A tyrosine on a strand of bacterial aspartate 1-decarboxylase offers a binder both a ring to lean on and a hydroxyl to hydrogen-bond with. This enzyme is our target, and our binder is a nanobody. Every structure and every change in binding described here is predicted, not measured.

Target: MYRCMCRCKIKGGRVTDKNIYYEGSITLDKKILEASGILPGEMVYVLNINNGARVSTYTIEGKENSGTICLNGPSARYFEKGDEVIILAVSFVSEEELGKGWKLKITELDENNRVKKG

Starting nanobody: QVQLVESGGGLVQAGGSLRLSCAASGRLSSTADMGWFRQAPGKEREFVAAIFWFNGNTYYADSVKGRFTISRDNAKNTVYLQMNSLKPEDTAVYYCAAWEVALDEYHGPEIIMYWGQGTQVTVSS

Predicted starting complex, target first:
């Protein structure tokens, strides 16, 4: 049996911008991508804590140390600037692999979308 | 209760094509994401392709990229896998899967996953 497992979780991030007419994606500060282990182009779920909305889209690398969390395209309709979000990357993993140990990487952001140390 | 029913498997010669279908019934949300996995004899089940409800984006395992195409008919809650240029290495049981990501206020994100029974694809050389 395979399970859909959370591999990476980014929490505490806040939307900095949105662009409803651009190609669907989420732009994330390069440091956020590096810290979380999420590659540019990877599919993620974006969960809006403020209104309960959820979308899936792919990531685009944003400027390093910009604090950027920008929803592009149709997903922008479900977010407002300042909304707190959780971003998840998942993997489909066998129960055999889970038996060897599963490790969720959690990346916390501060109020300026900087990666917290520790 | 959610049921996923695959069809379209069978025996085909190398280089041939098959089209798999997976119909979802029951209370599967129209916003669920869907995909295909496969399991060859003696091997672990592996990801093949996924299609995401929100934006229709598709993802493929490297071993099938360019040969397989996933598509979805949202009105019928049905996902398809068009398999072209089939190789003996594609021989496997193909499983349809659907999953939903929910936000639980007290427990955080939760992933609910459903599986079909599988359909056999055999590619002879």
């Amino acid at each position: 049996m395979y399970r859909c497992m959370c591999r990476c979780k980014i929490k505490g991030g806040r939307v900095t911008d949105k662009n409803i007419y651009y190609e669907g994606s989420i732009t994330l500060d390069k440091k956020i991508l590096e810290a979380s282990g999420i590659l540019p182009g990877e599919m993620v779920y974006v969960l809006n804590i403020n209104n309960g909305a959820r979308v899936s889209t792919y990531t685009i690398e944003g400027k390093e140390n910009s604090g950027t969390i920008c929803l592009n395209g149709p997903s922008a309709r479900y977010f407002e600037k300042g909304d707190e979000v959780i971003i998840l990357a998942v993997s489909f993993v066998s129960e055999e692999e889970l038996g060897k140990g599963w490790k969720l990487k959690i990346t916390e952001l501060d109020e300026n979308n900087r990666v917290k140390k520790g | 209760q959610v049921q996923l029913v695959e069809s379209g498997g069978g025996l085909v010669q190398a280089g041939g094509s098959l089209r798999l279908s997976c119909a979802a019934s029951g209370r599967l949300s129209s916003t669920a994401d869907m995909g295909w996995f496969r399991q060859a004899p003696g091997k672990e089940r592996e990801f093949v392709a996924a299609i995401f409800w929100f934006n229709g984006n598709t993802y493929y395992a490297d071993s099938v990229k360019g040969r397989f195409t996933i598509s979805r008919d949202n009105a019928k809650n049905t996902v398809y896998l068009q398999m072209n240029s089939l190789k003996p290495e594609d021989t496997a049981v193909y499983y349809c899967a659907a999953w939903e990501v929910a936000l639980d206020e007290y427990h955080g994100p939760e992933i609910i996953m459903y599986w079909g029974q599988g359909t056999q694809v055999t590619v002879s050389s």

Numbering runs sequentially along each chain, not by an antibody scheme. That tyrosine is target Y45, initially met by binder D33, F52, W99 and V101. All swaps are in the nanobody, and each mutant is built on and compared with the reference, the best design so far.

What happens with D33→N in CDR1 and Y59→R in CDR2?

Result: The mutant ranks lower. In the reference, binder D33 hydrogen-bonds to target Y45, and binder Y59 rests on target M43. Losing the carboxylate or the ring could be responsible, but the mutant cannot be placed reliably, so we keep the starting design.

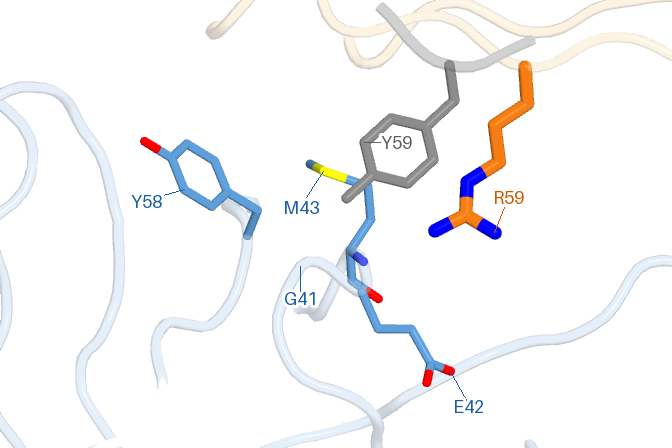
Y59→R near target G41, M43 and Y58, with the old side chain gray, the new one orange and target residues blue. These views use one predicted model apiece and draw its polar contacts as dashes; the text follows the consensus of the predictions, so the two can differ.

What about M113→L in CDR3?

Result: Predicted binding is about the same. Leucine, similarly sized and nonpolar, touches target R3, C4 and F92 just as methionine does. The reference stays.

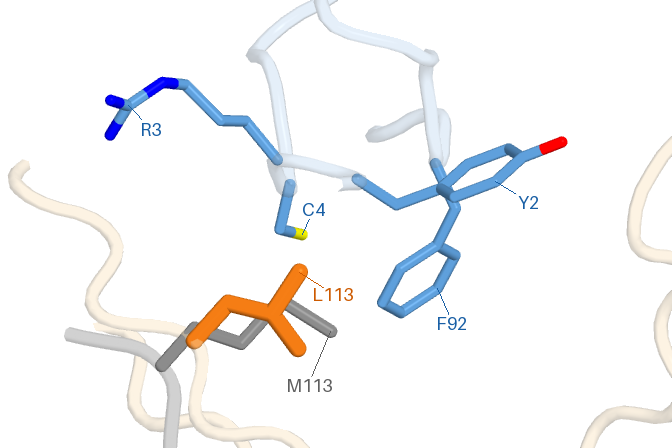
M113→L beside target R3, C4 and F92.

How does Y59→I fare with W99→Q in CDR3?

Result: The pair is expected to hurt and is dropped. Binder W99 hydrogen-bonds to target Y45 and lies against target F92, while binder Y59 covers target M43. The new pose is uncertain, but removing both rings plausibly sacrifices nonpolar contact.

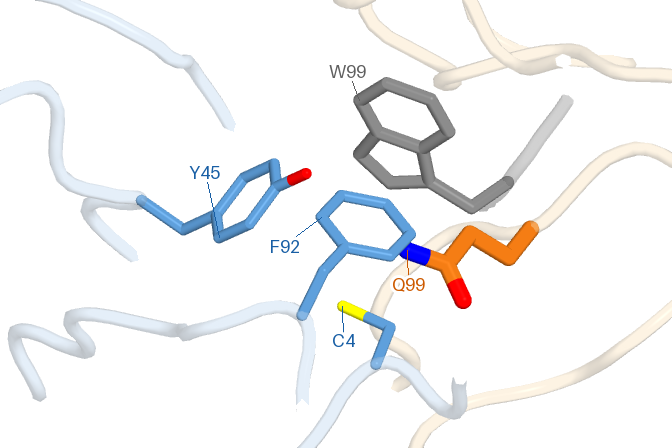
W99→Q near target C4, Y45 and F92.

And D33→Y on its own?

Result: This mutant is less likely to bind, by the model. No dependable pose emerges. Together with the asparagine mutant, it suggests that the hydrogen bond to target Y45 suits a small, charged acceptor. Aspartate stays.

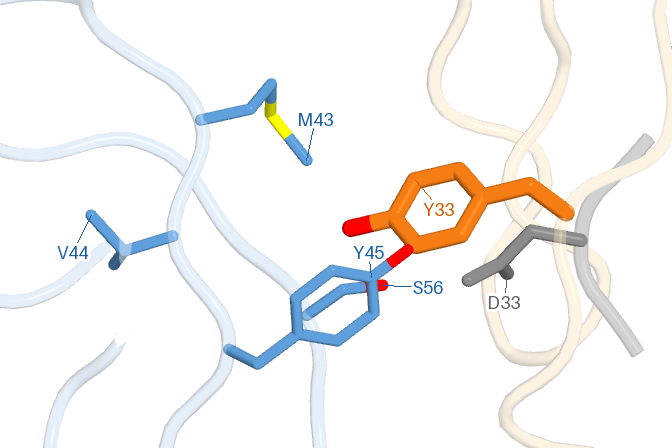
D33→Y laid onto the reference pose, near target M43, Y45 and S56.

What do F52→Y and N57→F do to CDR2?

Result: The mutant is predicted to bind better and becomes the reference. Binder N57 only grazed target M43, whereas the new ring reaches target G24 and T57. Binder Y52 keeps target M43 but leaves Y45 and S56, and binder Y59 loses target M43. The added aromatic surface may outweigh these losses, though neither swap is tested alone.

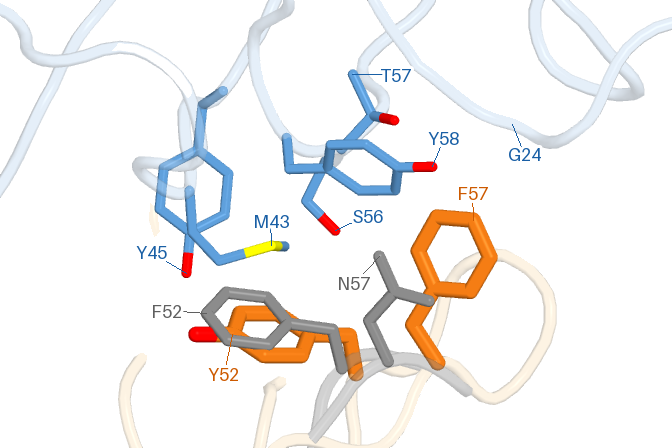
F52→Y and N57→F among target G24, M43, Y45, S56 and T57.

Suppose we make F54→N and F57→S in that same loop?

Result: We get what is expected to be a weaker binder, and set it aside. Binder F54 nestles among target V55, P74, S75 and Y78, and binder F57 covers target G24 and T57. Small polar replacements probably leave too much uncovered, although the mutant's pose is unresolved.

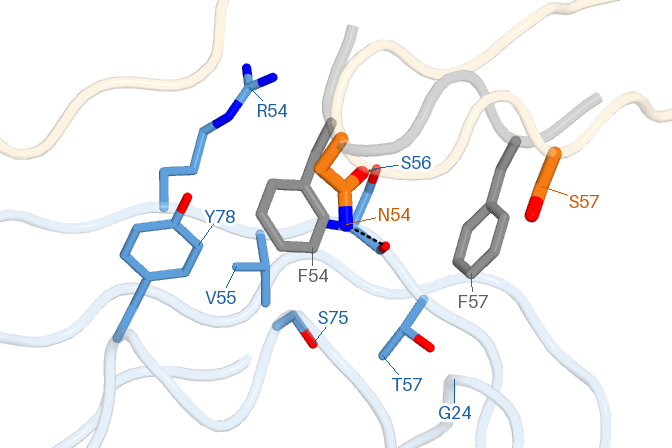
F54→N and F57→S near target G24, V55, T57, S75 and Y78.

Where do V101→N and P109→R, both in CDR3, take us?

Result: The mutant ranks far lower and is discarded. Binder V101 leans on target Y45 while its backbone hydrogen-bonds to target R54, and binder P109 sits on target L88. With no trustworthy pose, we can only infer that polar or charged groups suit these nonpolar contacts poorly.

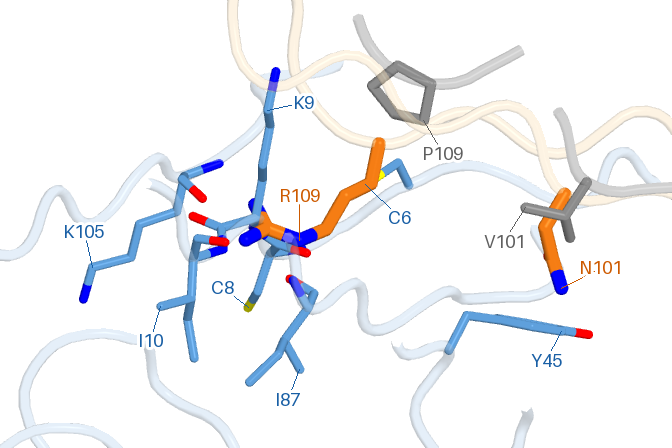
V101→N and P109→R laid onto the reference pose, near target C6, K9 and Y45.

How about F54→T with P109→L?

Result: The ranking is essentially unchanged, so the reference stands. Threonine gives up the ring's contacts but touches target S56 and hydrogen-bonds to its backbone. Leucine adds target C6 to L88, and binder F57 gains target Y58. Gains and losses may cancel, so the ring at binder position 54 is not indispensable.

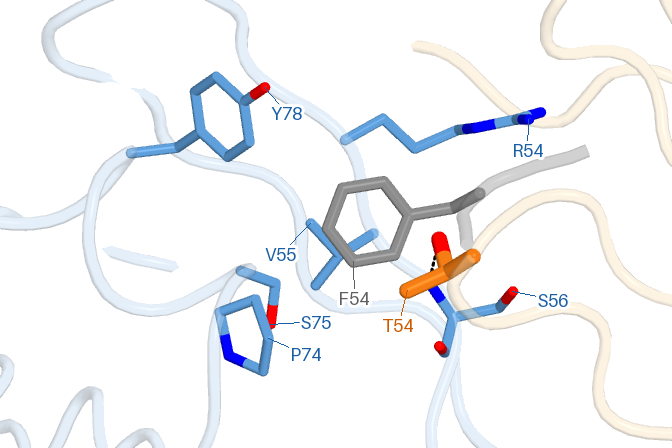
F54→T near target V55, S56, P74 and Y78.

What follows from Y52→H and N55→H in CDR2, plus W99→Y and L103→I in CDR3?

Result: This mutant is predicted to bind much worse and is not kept. The original residues touch, in order, target M43, P74, the C4/Y45/F92 patch, and L47. Even related side chains differ in reach and shape, but without a credible pose we cannot single out a cause.

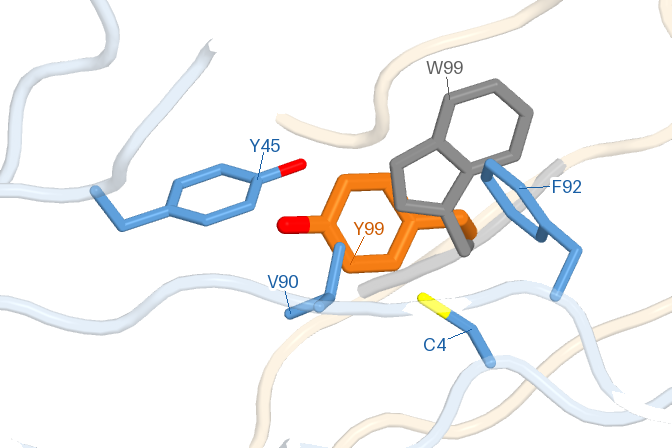
W99→Y laid onto the reference pose, near target C4, Y45 and F92.

What if CDR3 takes E100→Y and P109→W?

Result: The swaps are expected to help, and both enter the reference. Glutamate had no lasting contact, whereas tyrosine lies against target R54, and aromatic rings pair well with arginine. Tryptophan extends from target L88 to C6, K9 and L104. Binder Y52, F57 and L103 also gain target Y45, Y58 and G52, respectively. This comparison cannot divide the credit.

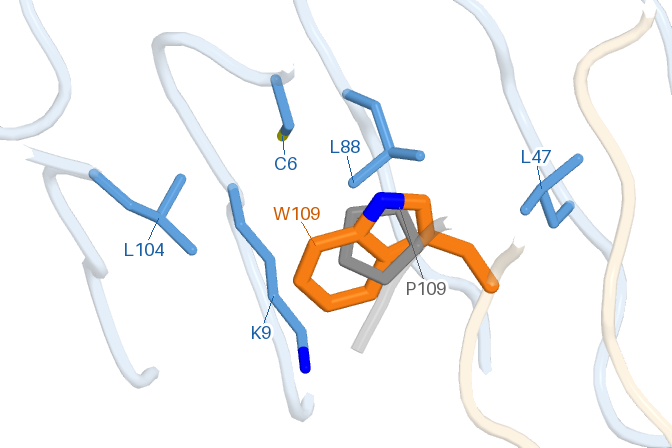
P109→W among target C6, K9, L88 and L104.

How do Y52→D, F54→V and Y59→M in CDR2 combine with I111→H in CDR3?

Result: The mutant is far less likely to bind, by the model, and we leave it. The swaps remove rings from target M43 and the P74/Y78 patch, along with binder Y59's hydrogen bond to the target G41 backbone. Polar histidine replaces isoleucine at target C4 and C6. Lost nonpolar contact is a reasonable guess, since the pose is unreliable.

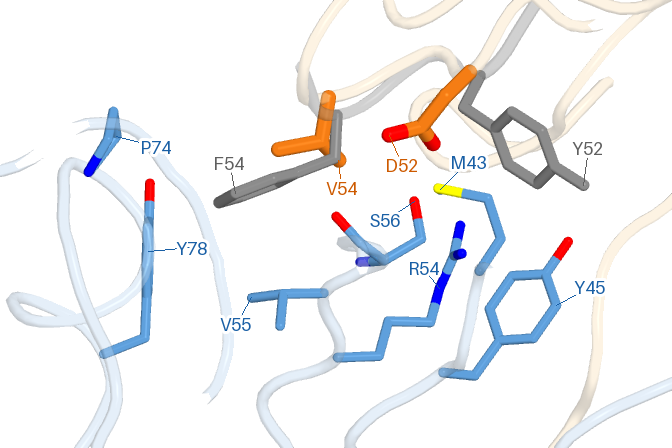
F54→V and Y52→D laid onto the reference pose, near target M43, Y45, P74 and Y78.

What of T31→N in CDR1, with A102→G, I112→T and M113→L in CDR3?

Result: This mutant ranks higher and becomes the reference. Binder N31 keeps the backbone hydrogen bond to target R54 but loses threonine's additional one. G102 still only brushes the target, T112 makes no steady contact, and L113 keeps methionine's partners. Binder D33 gains a salt bridge to target R54, while binder F57 loses target T57. These contacts do not clearly explain the gain.

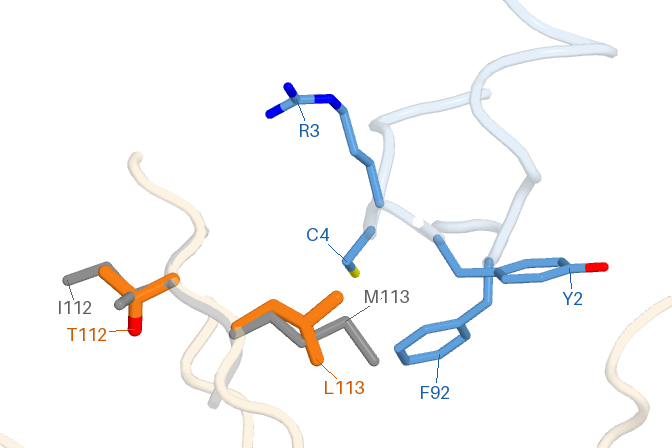
M113→L and I112→T near target R3, C4 and F92.

What should we expect from Y52→F and I111→F?

Result: They are expected to hurt greatly, and neither is kept. Binder F52 adds target Y45 and S56 to M43, while binder F111 holds target C6 but loses C4. The ring may fit poorly where isoleucine sat, or tyrosine's hydroxyl may matter in a way the contacts do not show.

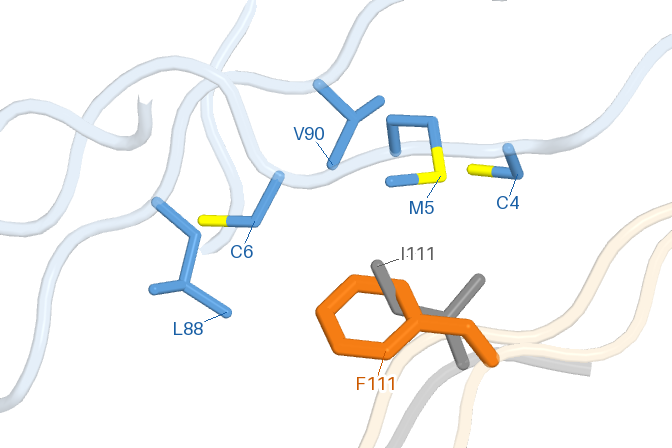
I111→F beside target C4, M5 and C6.

Does L113→I, a swap between isomers, make a difference?

Result: The mutant is predicted to bind worse, so leucine stays. Its partners remain target R3, C4 and F92, which leaves the drop unexplained. Isoleucine branches nearer the backbone than leucine or methionine, and that may be awkward here.

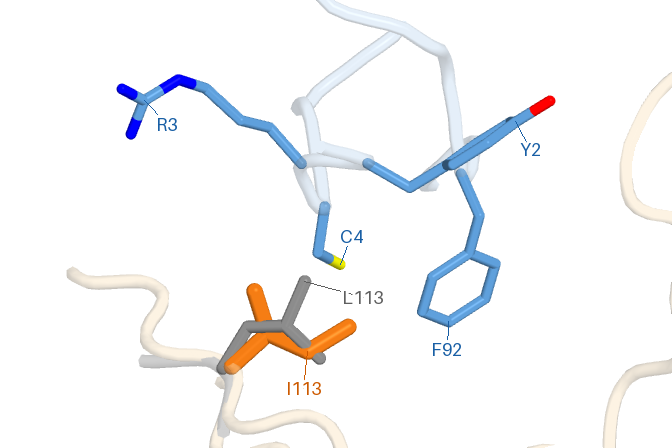
L113→I beside target R3, C4 and F92.

How do Y52→F, F54→Y, N55→R and L103→I fare together?

Result: The mutant is expected to be a much weaker binder and is dropped. Binder F52 keeps target M43, and binder R55 keeps target P74. Binder Y54 loses target P74 but hydrogen-bonds to the target S75 backbone, while binder I103 adds target N48 and I49 to L47. Little here accounts for so large a fall. Both mutants carrying Y52→F rank far lower, which casts suspicion on that swap without isolating it.

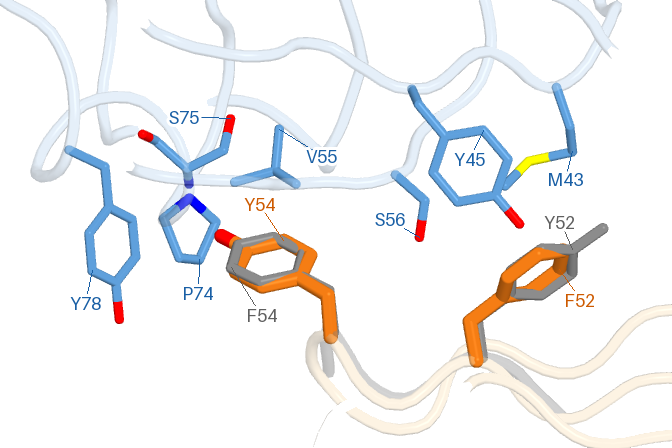
F54→Y and Y52→F near target M43, P74, S75 and Y78.

What happens if W109→P restores the original proline?

Result: The mutant is more likely to bind, by the model, and becomes the reference. Proline keeps only target L88, giving up C6, K9 and L104. Binder L103 gains target I86, and binder D33 loses its salt bridge. Proline's rigidity may shape CDR3 more usefully than tryptophan's bulk. This also hints that E100→Y drove the earlier paired gain, though the background has since changed.

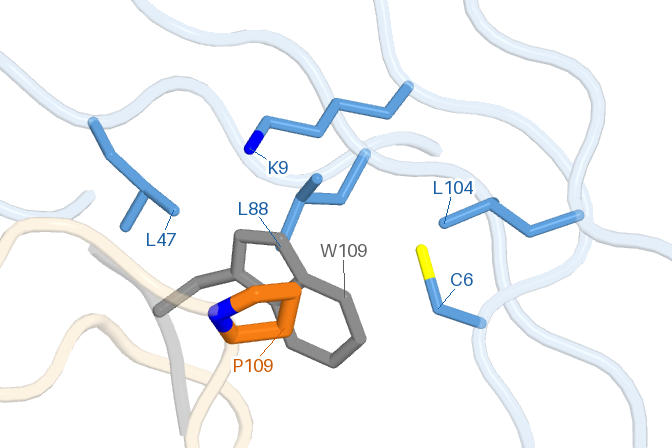
W109→P near target C6, K9, L88 and L104.

This last reference is the best overall and ranks far above the start, with a confidently modelled interface. It carries T31→N, F52→Y, N57→F, E100→Y, A102→G, I112→T and M113→L.

Final nanobody: QVQLVESGGGLVQAGGSLRLSCAASGRLSSNADMGWFRQAPGKEREFVAAIYWFNGFTYYADSVKGRFTISRDNAKNTVYLQMNSLKPEDTAVYYCAAWYVGLDEYHGPEITLYWGQGTQVTVSS

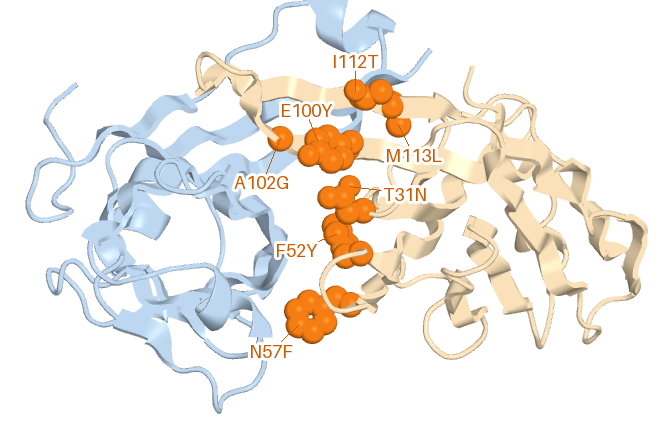
The final complex, with the target pale blue, the binder pale orange and side chains that differ from the start as orange spheres.

So what does this target want? The predictions favor surrounding target Y45 with binder D33 and W99 as hydrogen-bond partners and V101 as a nonpolar neighbor. They favor aromatic rings at binder 52, 57 and 59 around target M43, and tyrosine at binder 100 against target R54. Binder F54 suits the target P74/Y78 patch, although threonine is tolerated alongside P109→L.

Along the target's strands, they favor modest nonpolar side chains: binder L103 at target L47, P109 at L88, I111 at C4 and C6, and leucine or methionine at binder 113 by target F92. The unchanged framework completes the interface, with binder F37 on target F92 and binder R45 and W115 at target Y2.

The clearest things to avoid, each shown by a single swap, are tyrosine at binder 33, isoleucine at 113 and tryptophan in place of P109. Combined swaps also caution against stripping several rings at once or making nonpolar contacts polar. Touching more of the target does not by itself improve predicted binding.